Side-chain recognition between a minibinder and LpoB

A protein surface that mixes exposed hydrophobic side chains with charged ones poses a double problem. A partner gains by covering the nonpolar groups, but in doing so it may strip water from polar neighbours, which then need hydrogen bonds or countercharges. The bacterial penicillin-binding protein activator LpoB presents such a surface, largely helical, to the 69-residue, three-helix minibinder considered here. The structures and all effects on binding are computed rather than measured, and reflect how a structure prediction model judges the interface.

Target sequence: MRYWPRIGLLYFAGFVLALLGCGYRAELSGTSLRGHLNTLAIPTVESPATVAGIEADFTNIIRQEFLSHSTIPIVPRKEASALLVGKIKRIDTSPLSYNIQKTEVSGETVAYETTNLRRIRVRMSVKMINRRTGEVLWEAEDLEEKSSYAVSDDPLENQYRERMALMEIAGLLAKRIYLKTADIF

Starting binder: DERERMVQIGESMLRSNYPRFRRWAASLGLNYSDEQIFQQFYFQARQQIERLPNPEIRSILLEALERLQ

Computed backbone of the complex, before any changes:
Amino acid sequence: MRYWPRIGLLYFAGFVLALLGCGYRAELSGTSLRGHLNTLAIPTVESPATVAGIEADFTNIIRQEFLSHSTIPIVPRKEASALLVGKIKRIDTSPLSYNIQKTEVSGETVAYETTNLRRIRVRMSVKMINRRTGEVLWEAEDLEEKSSYAVSDDPLENQYRERMALMEIAGLLAKRIYLKTADIF
Amino acid sequence: DERERMVQIGESMLRSNYPRFRRWAASLGLNYSDEQIFQQFYFQARQQIERLPNPEIRSILLEALERLQ
């Protein structure tokens, strides 16, 4: 066990760098309403793997939006009449605003900039497909939503704030996806 | 409620951090069990969380960490 404390010292830097990993996947429990109802499956959203675990989180938020607002049963893929297939095309982060700090160096005031806010943008494509025929019932190629978060000096705190911002974006996208579906049906 | 949602977001983040930690630990070439690797993950995550300056985020992430067990 002595290696773990020493590895832990080197590890603080490595832990910060290794903050990405595989996401936890949630599967729906199989409940089917046989042949008499229009049924929907929402398979795991695809992602370019730039943010670990985001696929499951986005999928769960979309499923919850449909469960909150409709009577359409959400069922496993093999039991569904329709599929809602989503793909995260891009996740971008960028600086949004800066503080200007002033300090004295050798009797002179010097100004410099620090980032206060970051912007996250998510671009997503979505299709609703008739599972049996393959017909695209509707699609949206470029759904985009954005959010921002305040920058912290601590990388773990920033990771948490970034996650909160991504979940806000997922909620916004889920609402638009549901409204698009509700407008057609 | 609002706090429960905040803790769930924290839990999601911590769960997504563990696989990368496990991969890093495996790369060291030391034959540790999965339980030993998780105990190291828990210990180091707890230490890092306890050093966070924001007490609300610290509290949320400590609670989230306990849910991983």

In the starting model, binder helix 1 lays I9 against target Y160, R163, M164 and M167, and M13 against target L156, Q159, Y160 and R163. On the same helix, S12 hydrogen-bonds to target D57 and R163, and N17 to target Q159. Binder Q48 in helix 2, L52 in the following loop, and I57 and L61 in helix 3 cover the target stretch from D154 to Y160. Each trial is made on, and compared with, the best design so far, called the working design.

Trial 1 combines F41M and I60L, and the variant ranks far lower. Binder F41, in helix 2, has no persistent contact with the target, while I60, in helix 3, only grazes target Y160. The variant cannot be placed reliably on LpoB, so its contacts are unknown. Disturbed packing within the binder is a possible cause, but neither substitution can be singled out.

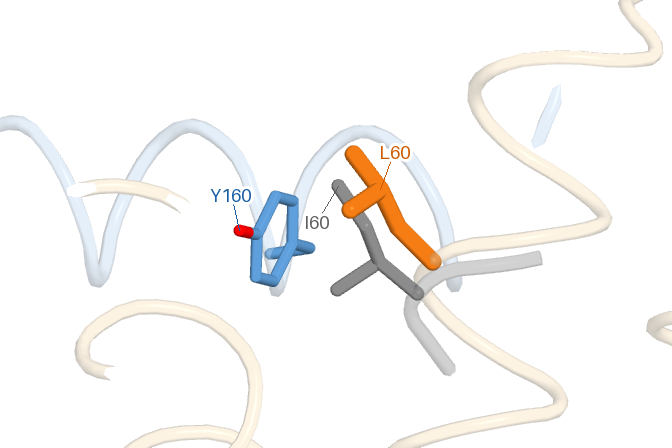
I60L is shown by target Y160, with the variant laid onto the earlier design's pose, the old side chain in gray, the new one in orange and the target in blue. In every panel, a dashed line is a polar contact in that particular model; the discussion ignores those that don't recur across predictions.

Trial 2 pairs G10A with M13F in helix 1, for a large predicted loss. Binder G10 lies just within reach of target Y160, and M13 fits among target L156, Q159, Y160 and R163. No dependable binding geometry remains afterwards. Both substitutions add bulk, a methyl group and a rigid ring respectively, so crowding by either or both is plausible.

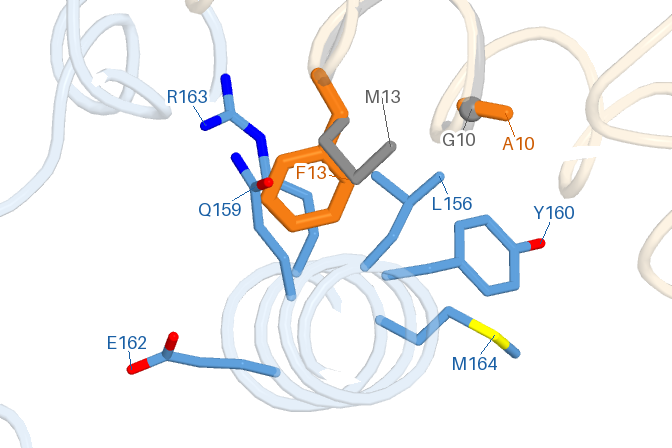
G10A and M13F are laid onto the earlier design's pose beside target L156, Q159, Y160, E162, R163 and M164.

In trial 3, M13A alone is predicted to be severely damaging. Alanine is too short to span the surface that methionine covers between target L156 and R163, and the modelled complex becomes uncertain. The position appears to need a long nonpolar side chain, and perhaps a flexible one, although phenylalanine is tested only alongside G10A.

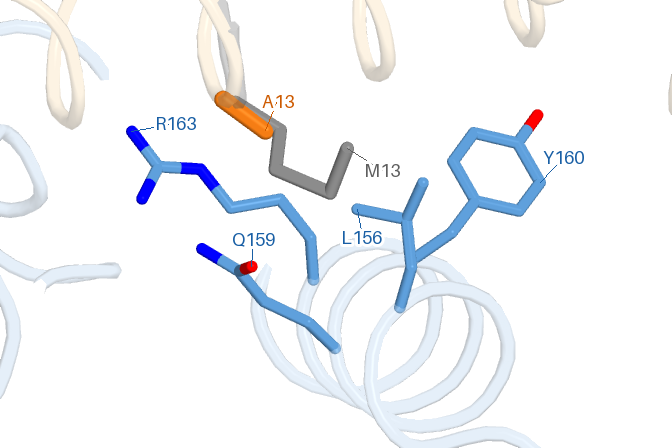
M13A is laid onto the earlier design's pose among target L156, Q159, Y160 and R163.

Trial 4 introduces R5H in helix 1, and the modelled interface deteriorates sharply. Binder R5 makes only glancing contact with target M167, yet the variant with the shorter, mostly neutral histidine has no well-defined placement. So slight a contact does not explain the result.

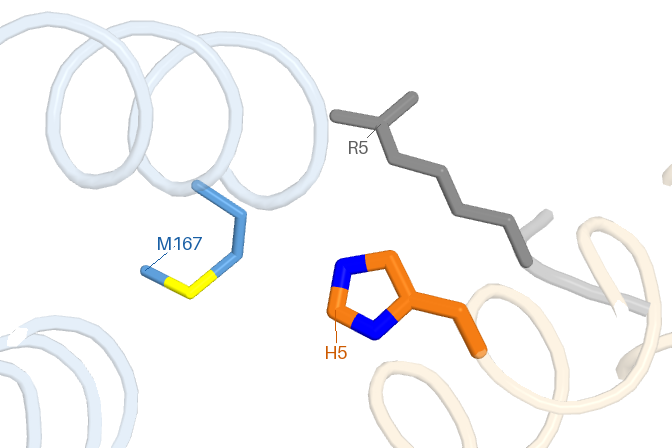
R5H is shown next to target M167.

With Q44E in trial 5, the ranking is essentially unchanged. Neither the amide nor the carboxylate at this helix 2 position holds a lasting contact with LpoB. The binder shifts and its Q48 leaves target L156, at no evident net cost. The starting sequence remains the working design.

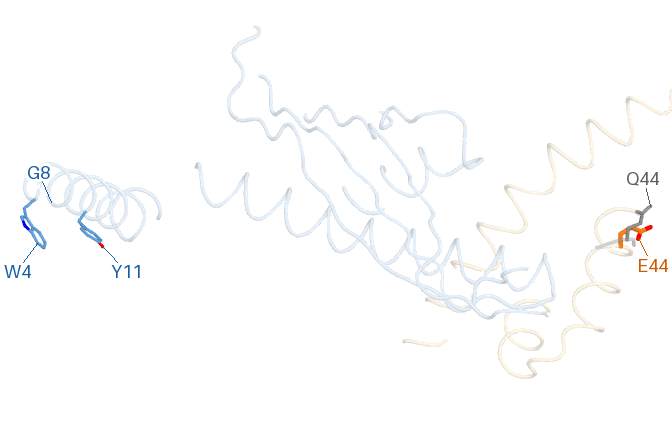
Q44E is shown with target W4, G8 and Y11.

Trial 6 makes the substitution I9L, and predicted affinity is much lower. Binder I9 nestles among target Y160, R163, M164 and M167, whereas the leucine variant yields no trustworthy arrangement. The two residues are isomers of similar hydrophobicity, but isoleucine branches at the beta carbon and leucine one carbon farther out. This patch therefore seems to discriminate by shape.

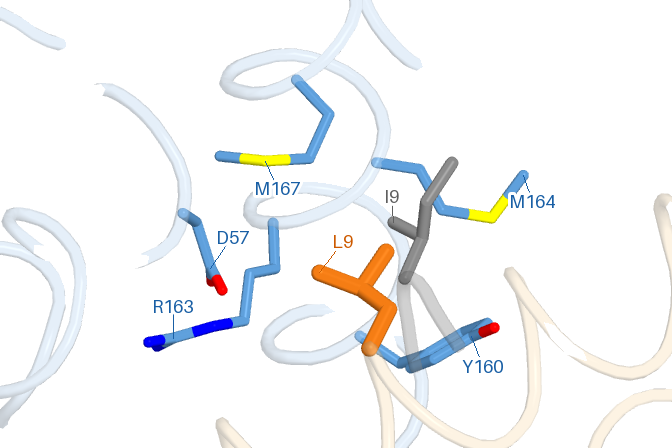
I9L is shown among target D57, Y160, R163, M164 and M167.

Trial 7, Q48R in helix 2, brings a large predicted gain. Glutamine simply rests against target L156; arginine keeps that contact and adds a salt bridge to target D154. Its methylene chain suits the leucine and its positive tip suits the aspartate, which probably underlies the gain. The binder also shifts, bringing its I60 into firmer contact with target Y160. R48 is carried forward in the working design.

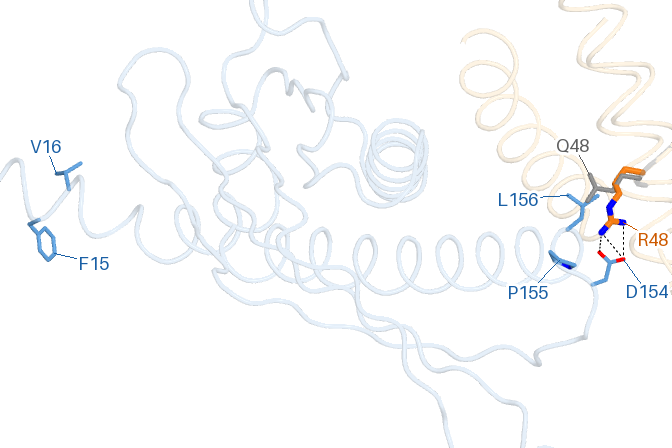
Q48R is shown with target F15, V16, D154, P155 and L156.

In trial 8, L52M is predicted to be tolerated, with no clear advantage. Leucine in this binder loop touches target D154 and L156, while methionine touches target L156 and E157. Both offer nonpolar cover to the target leucine, which may be why the exchange matters little. The working design keeps L52.

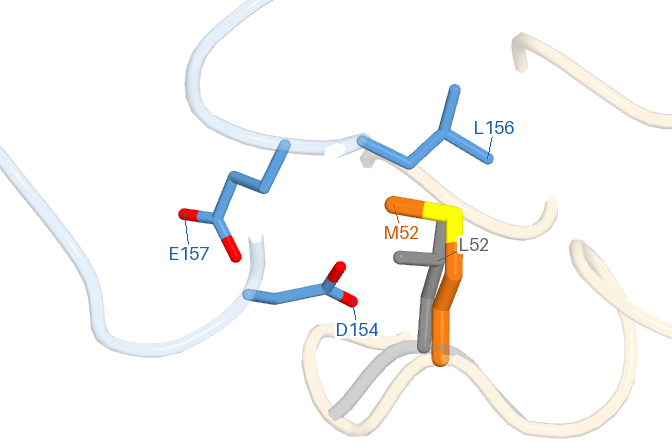
L52M is shown beside target D154, L156 and E157.

Trial 9 tests S16A in helix 1, and the variant ranks far lower. In the working design, S16 lies against target A52 and hydrogen-bonds to target R163. Alanine preserves the first contact but lacks the hydroxyl for the second, and binder L61 also loses touch with target L156. The penalty may reflect the missing bond, the looser packing elsewhere, or both. Serine stays.

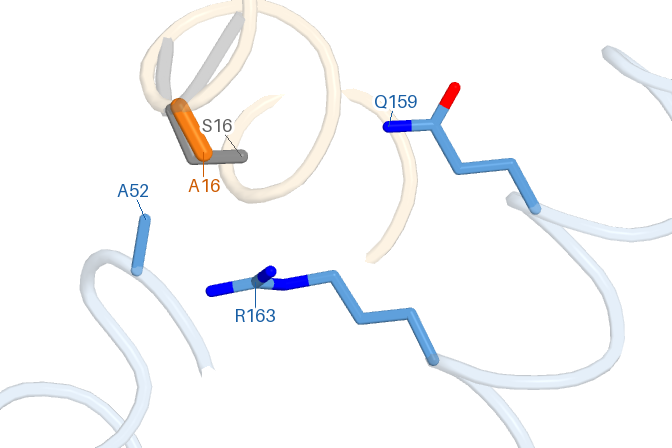
S16A is shown with target A52, Q159 and R163.

Trial 10 joins D1S with M6K, and the modelled interface improves. Binder position 1 makes no regular target contact as either residue. At position 6 in helix 1, lysine retains the backbone hydrogen bond to target Y160 and newly lies against target M164, presumably through its hydrocarbon stem. Binder L52 and P53 also gain contact with target E157, and binder N54 forms a backbone hydrogen bond to it. The contacts point toward M6K, but the substitutions are not tested apart, and both enter the working design.

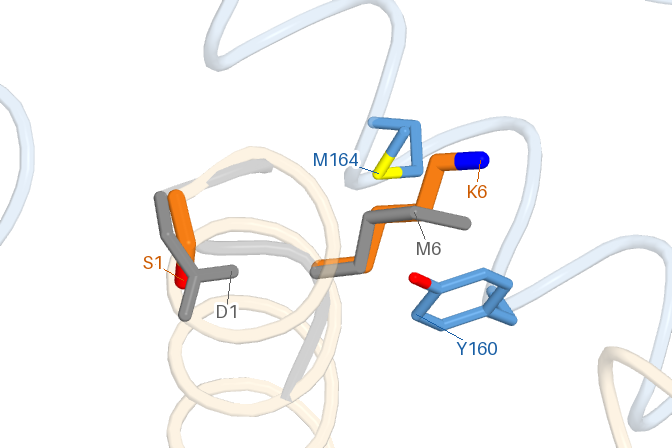
The variant carrying M6K and D1S is shown near target Y160 and M164.

In trial 11, S16A together with A45M leaves predicted affinity about the same. Binder position 16 again keeps its contact with target A52 and gives up the bond to target R163. In helix 2, M45 just brushes target L156, where A45 has no stable contact. The methionine might compensate, or the updated working design might depend less on the serine. Neither substitution is retained.

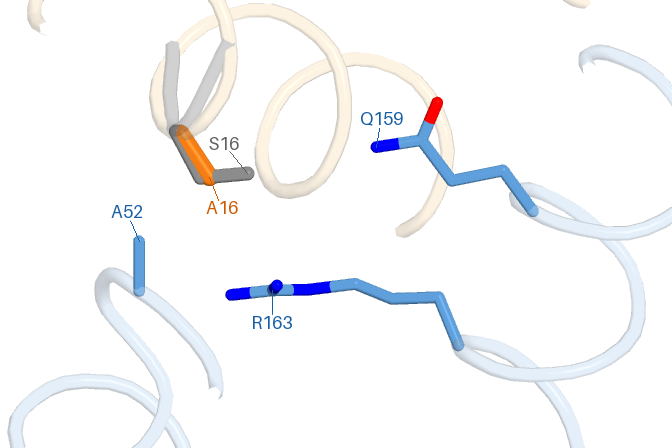
S16A, from the variant that also carries A45M, is shown with target A52, Q159 and R163.

Trial 12 places P53K in the binder loop, with neither a clear predicted gain nor a loss. Proline sits against target D154 and E157, whereas lysine makes no sustained contact, and binder M13 parts from target L156. Evidently a positive charge near carboxylates does not guarantee a salt bridge, and the proline's contacts seem dispensable. The working design is unchanged.

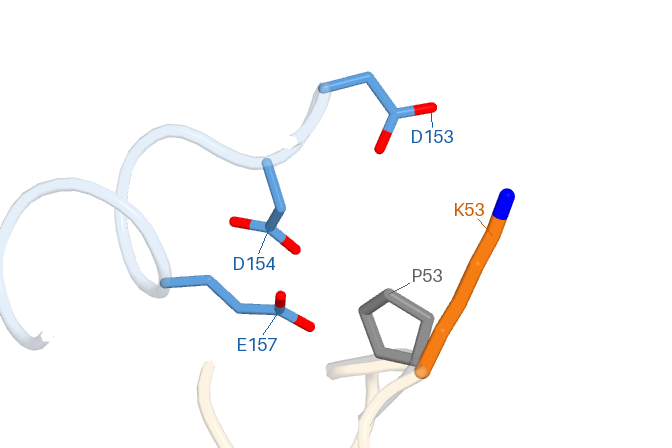
P53K is shown near target D153, D154 and E157.

Trial 13 combines S16A with P55A and ranks about level with the working design. Alanine at binder position 16 again touches target A52 without bonding to target R163, and position 55 in helix 3 stays out of the interface as either residue. Since S16A is now tolerated with two different partners, the simplest inference is that the substitutions of trial 10 make the serine less critical, although compensation is not excluded. This pair is not carried forward.

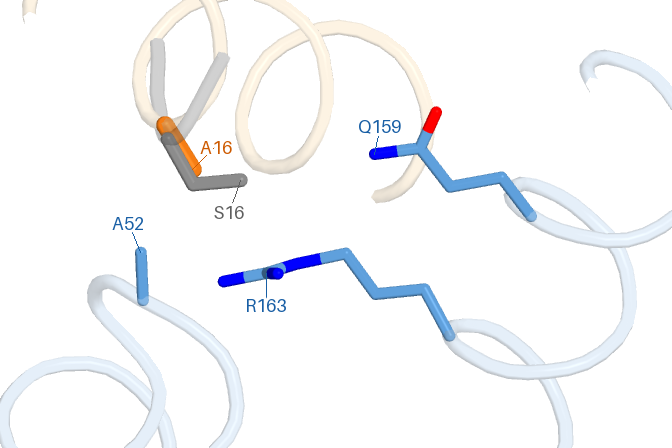
S16A, from the variant that also carries P55A, is shown with target A52, Q159 and R163.

In trial 14, L52H is predicted to be strongly damaging. The loop leucine contacts target L156 and E157; histidine keeps the former and hydrogen-bonds to target D154. The binder moves, however, and its K6, M13 and S16 lose contact with target M164, L156 and A52, respectively. The new polar bond apparently comes at the expense of packing along helix 1, and leucine is kept.

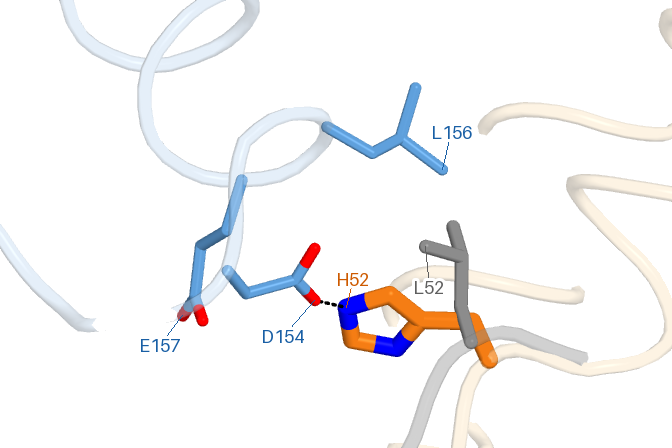
L52H is shown with target D154, L156 and E157, with the old binder laid onto the new pose.

Trial 15 makes L61M in helix 3, and predicted affinity is lower. Leucine bridges target L156 and Y160, but methionine reaches only the tyrosine, and binder S16 slips away from target A52. The forked end of leucine probably covers the two target side chains better than an unbranched chain can. The substitution is not kept.

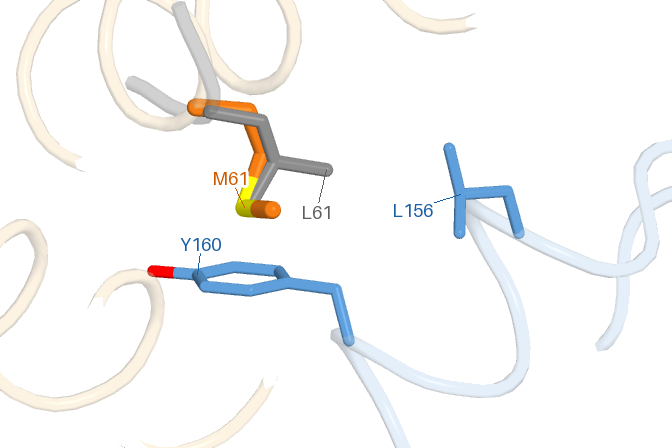
L61M is shown beside target L156 and Y160.

The best design overall is thus the one from trial 10, which carries D1S, M6K and Q48R. It ranks far higher than the starting binder, and its interface is predicted with confidence.

Final binder: SERERKVQIGESMLRSNYPRFRRWAASLGLNYSDEQIFQQFYFQARQRIERLPNPEIRSILLEALERLQ

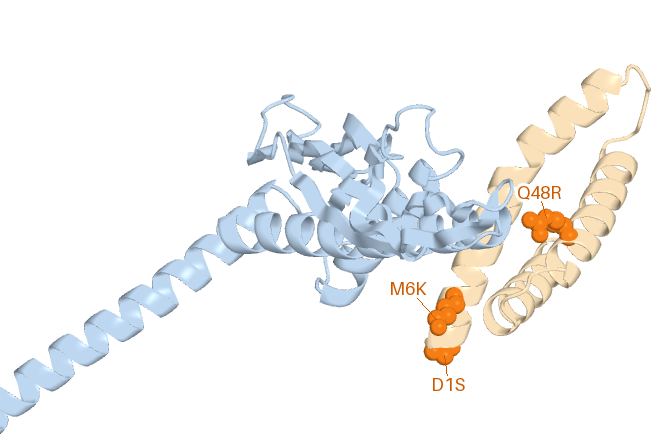
The whole final complex is shown with the target in pale blue, the binder in pale orange and the side chains that differ from the start as orange spheres.

The predictions favor a binder with closely fitted nonpolar side chains over target L156, Y160 and their neighbours: beta-branched isoleucine at position 9, long and flexible methionine at 13, leucine at 61, and leucine or methionine at 52. At the edge of this patch they favor arginine at binder position 48, which both covers target L156 and pairs with target D154. Lysine at 6, lying against target M164, is favored in company with serine at 1. Binder S12, S16 and N17 supply hydrogen bonds to target D57, R163 and Q159, although S12 and N17 are untested and the need for S16 appears to depend on the rest of the sequence.

The predictions disfavor reshaping binder position 9, shortening 13, enlarging 10 and 13 together, and placing histidine at 52 or methionine at 61. They also disfavor R5H and the F41M and I60L pair, so a residue with little target contact is not necessarily free to change. On this surface, a new polar interaction is expected to help most when it leaves the existing nonpolar fit intact.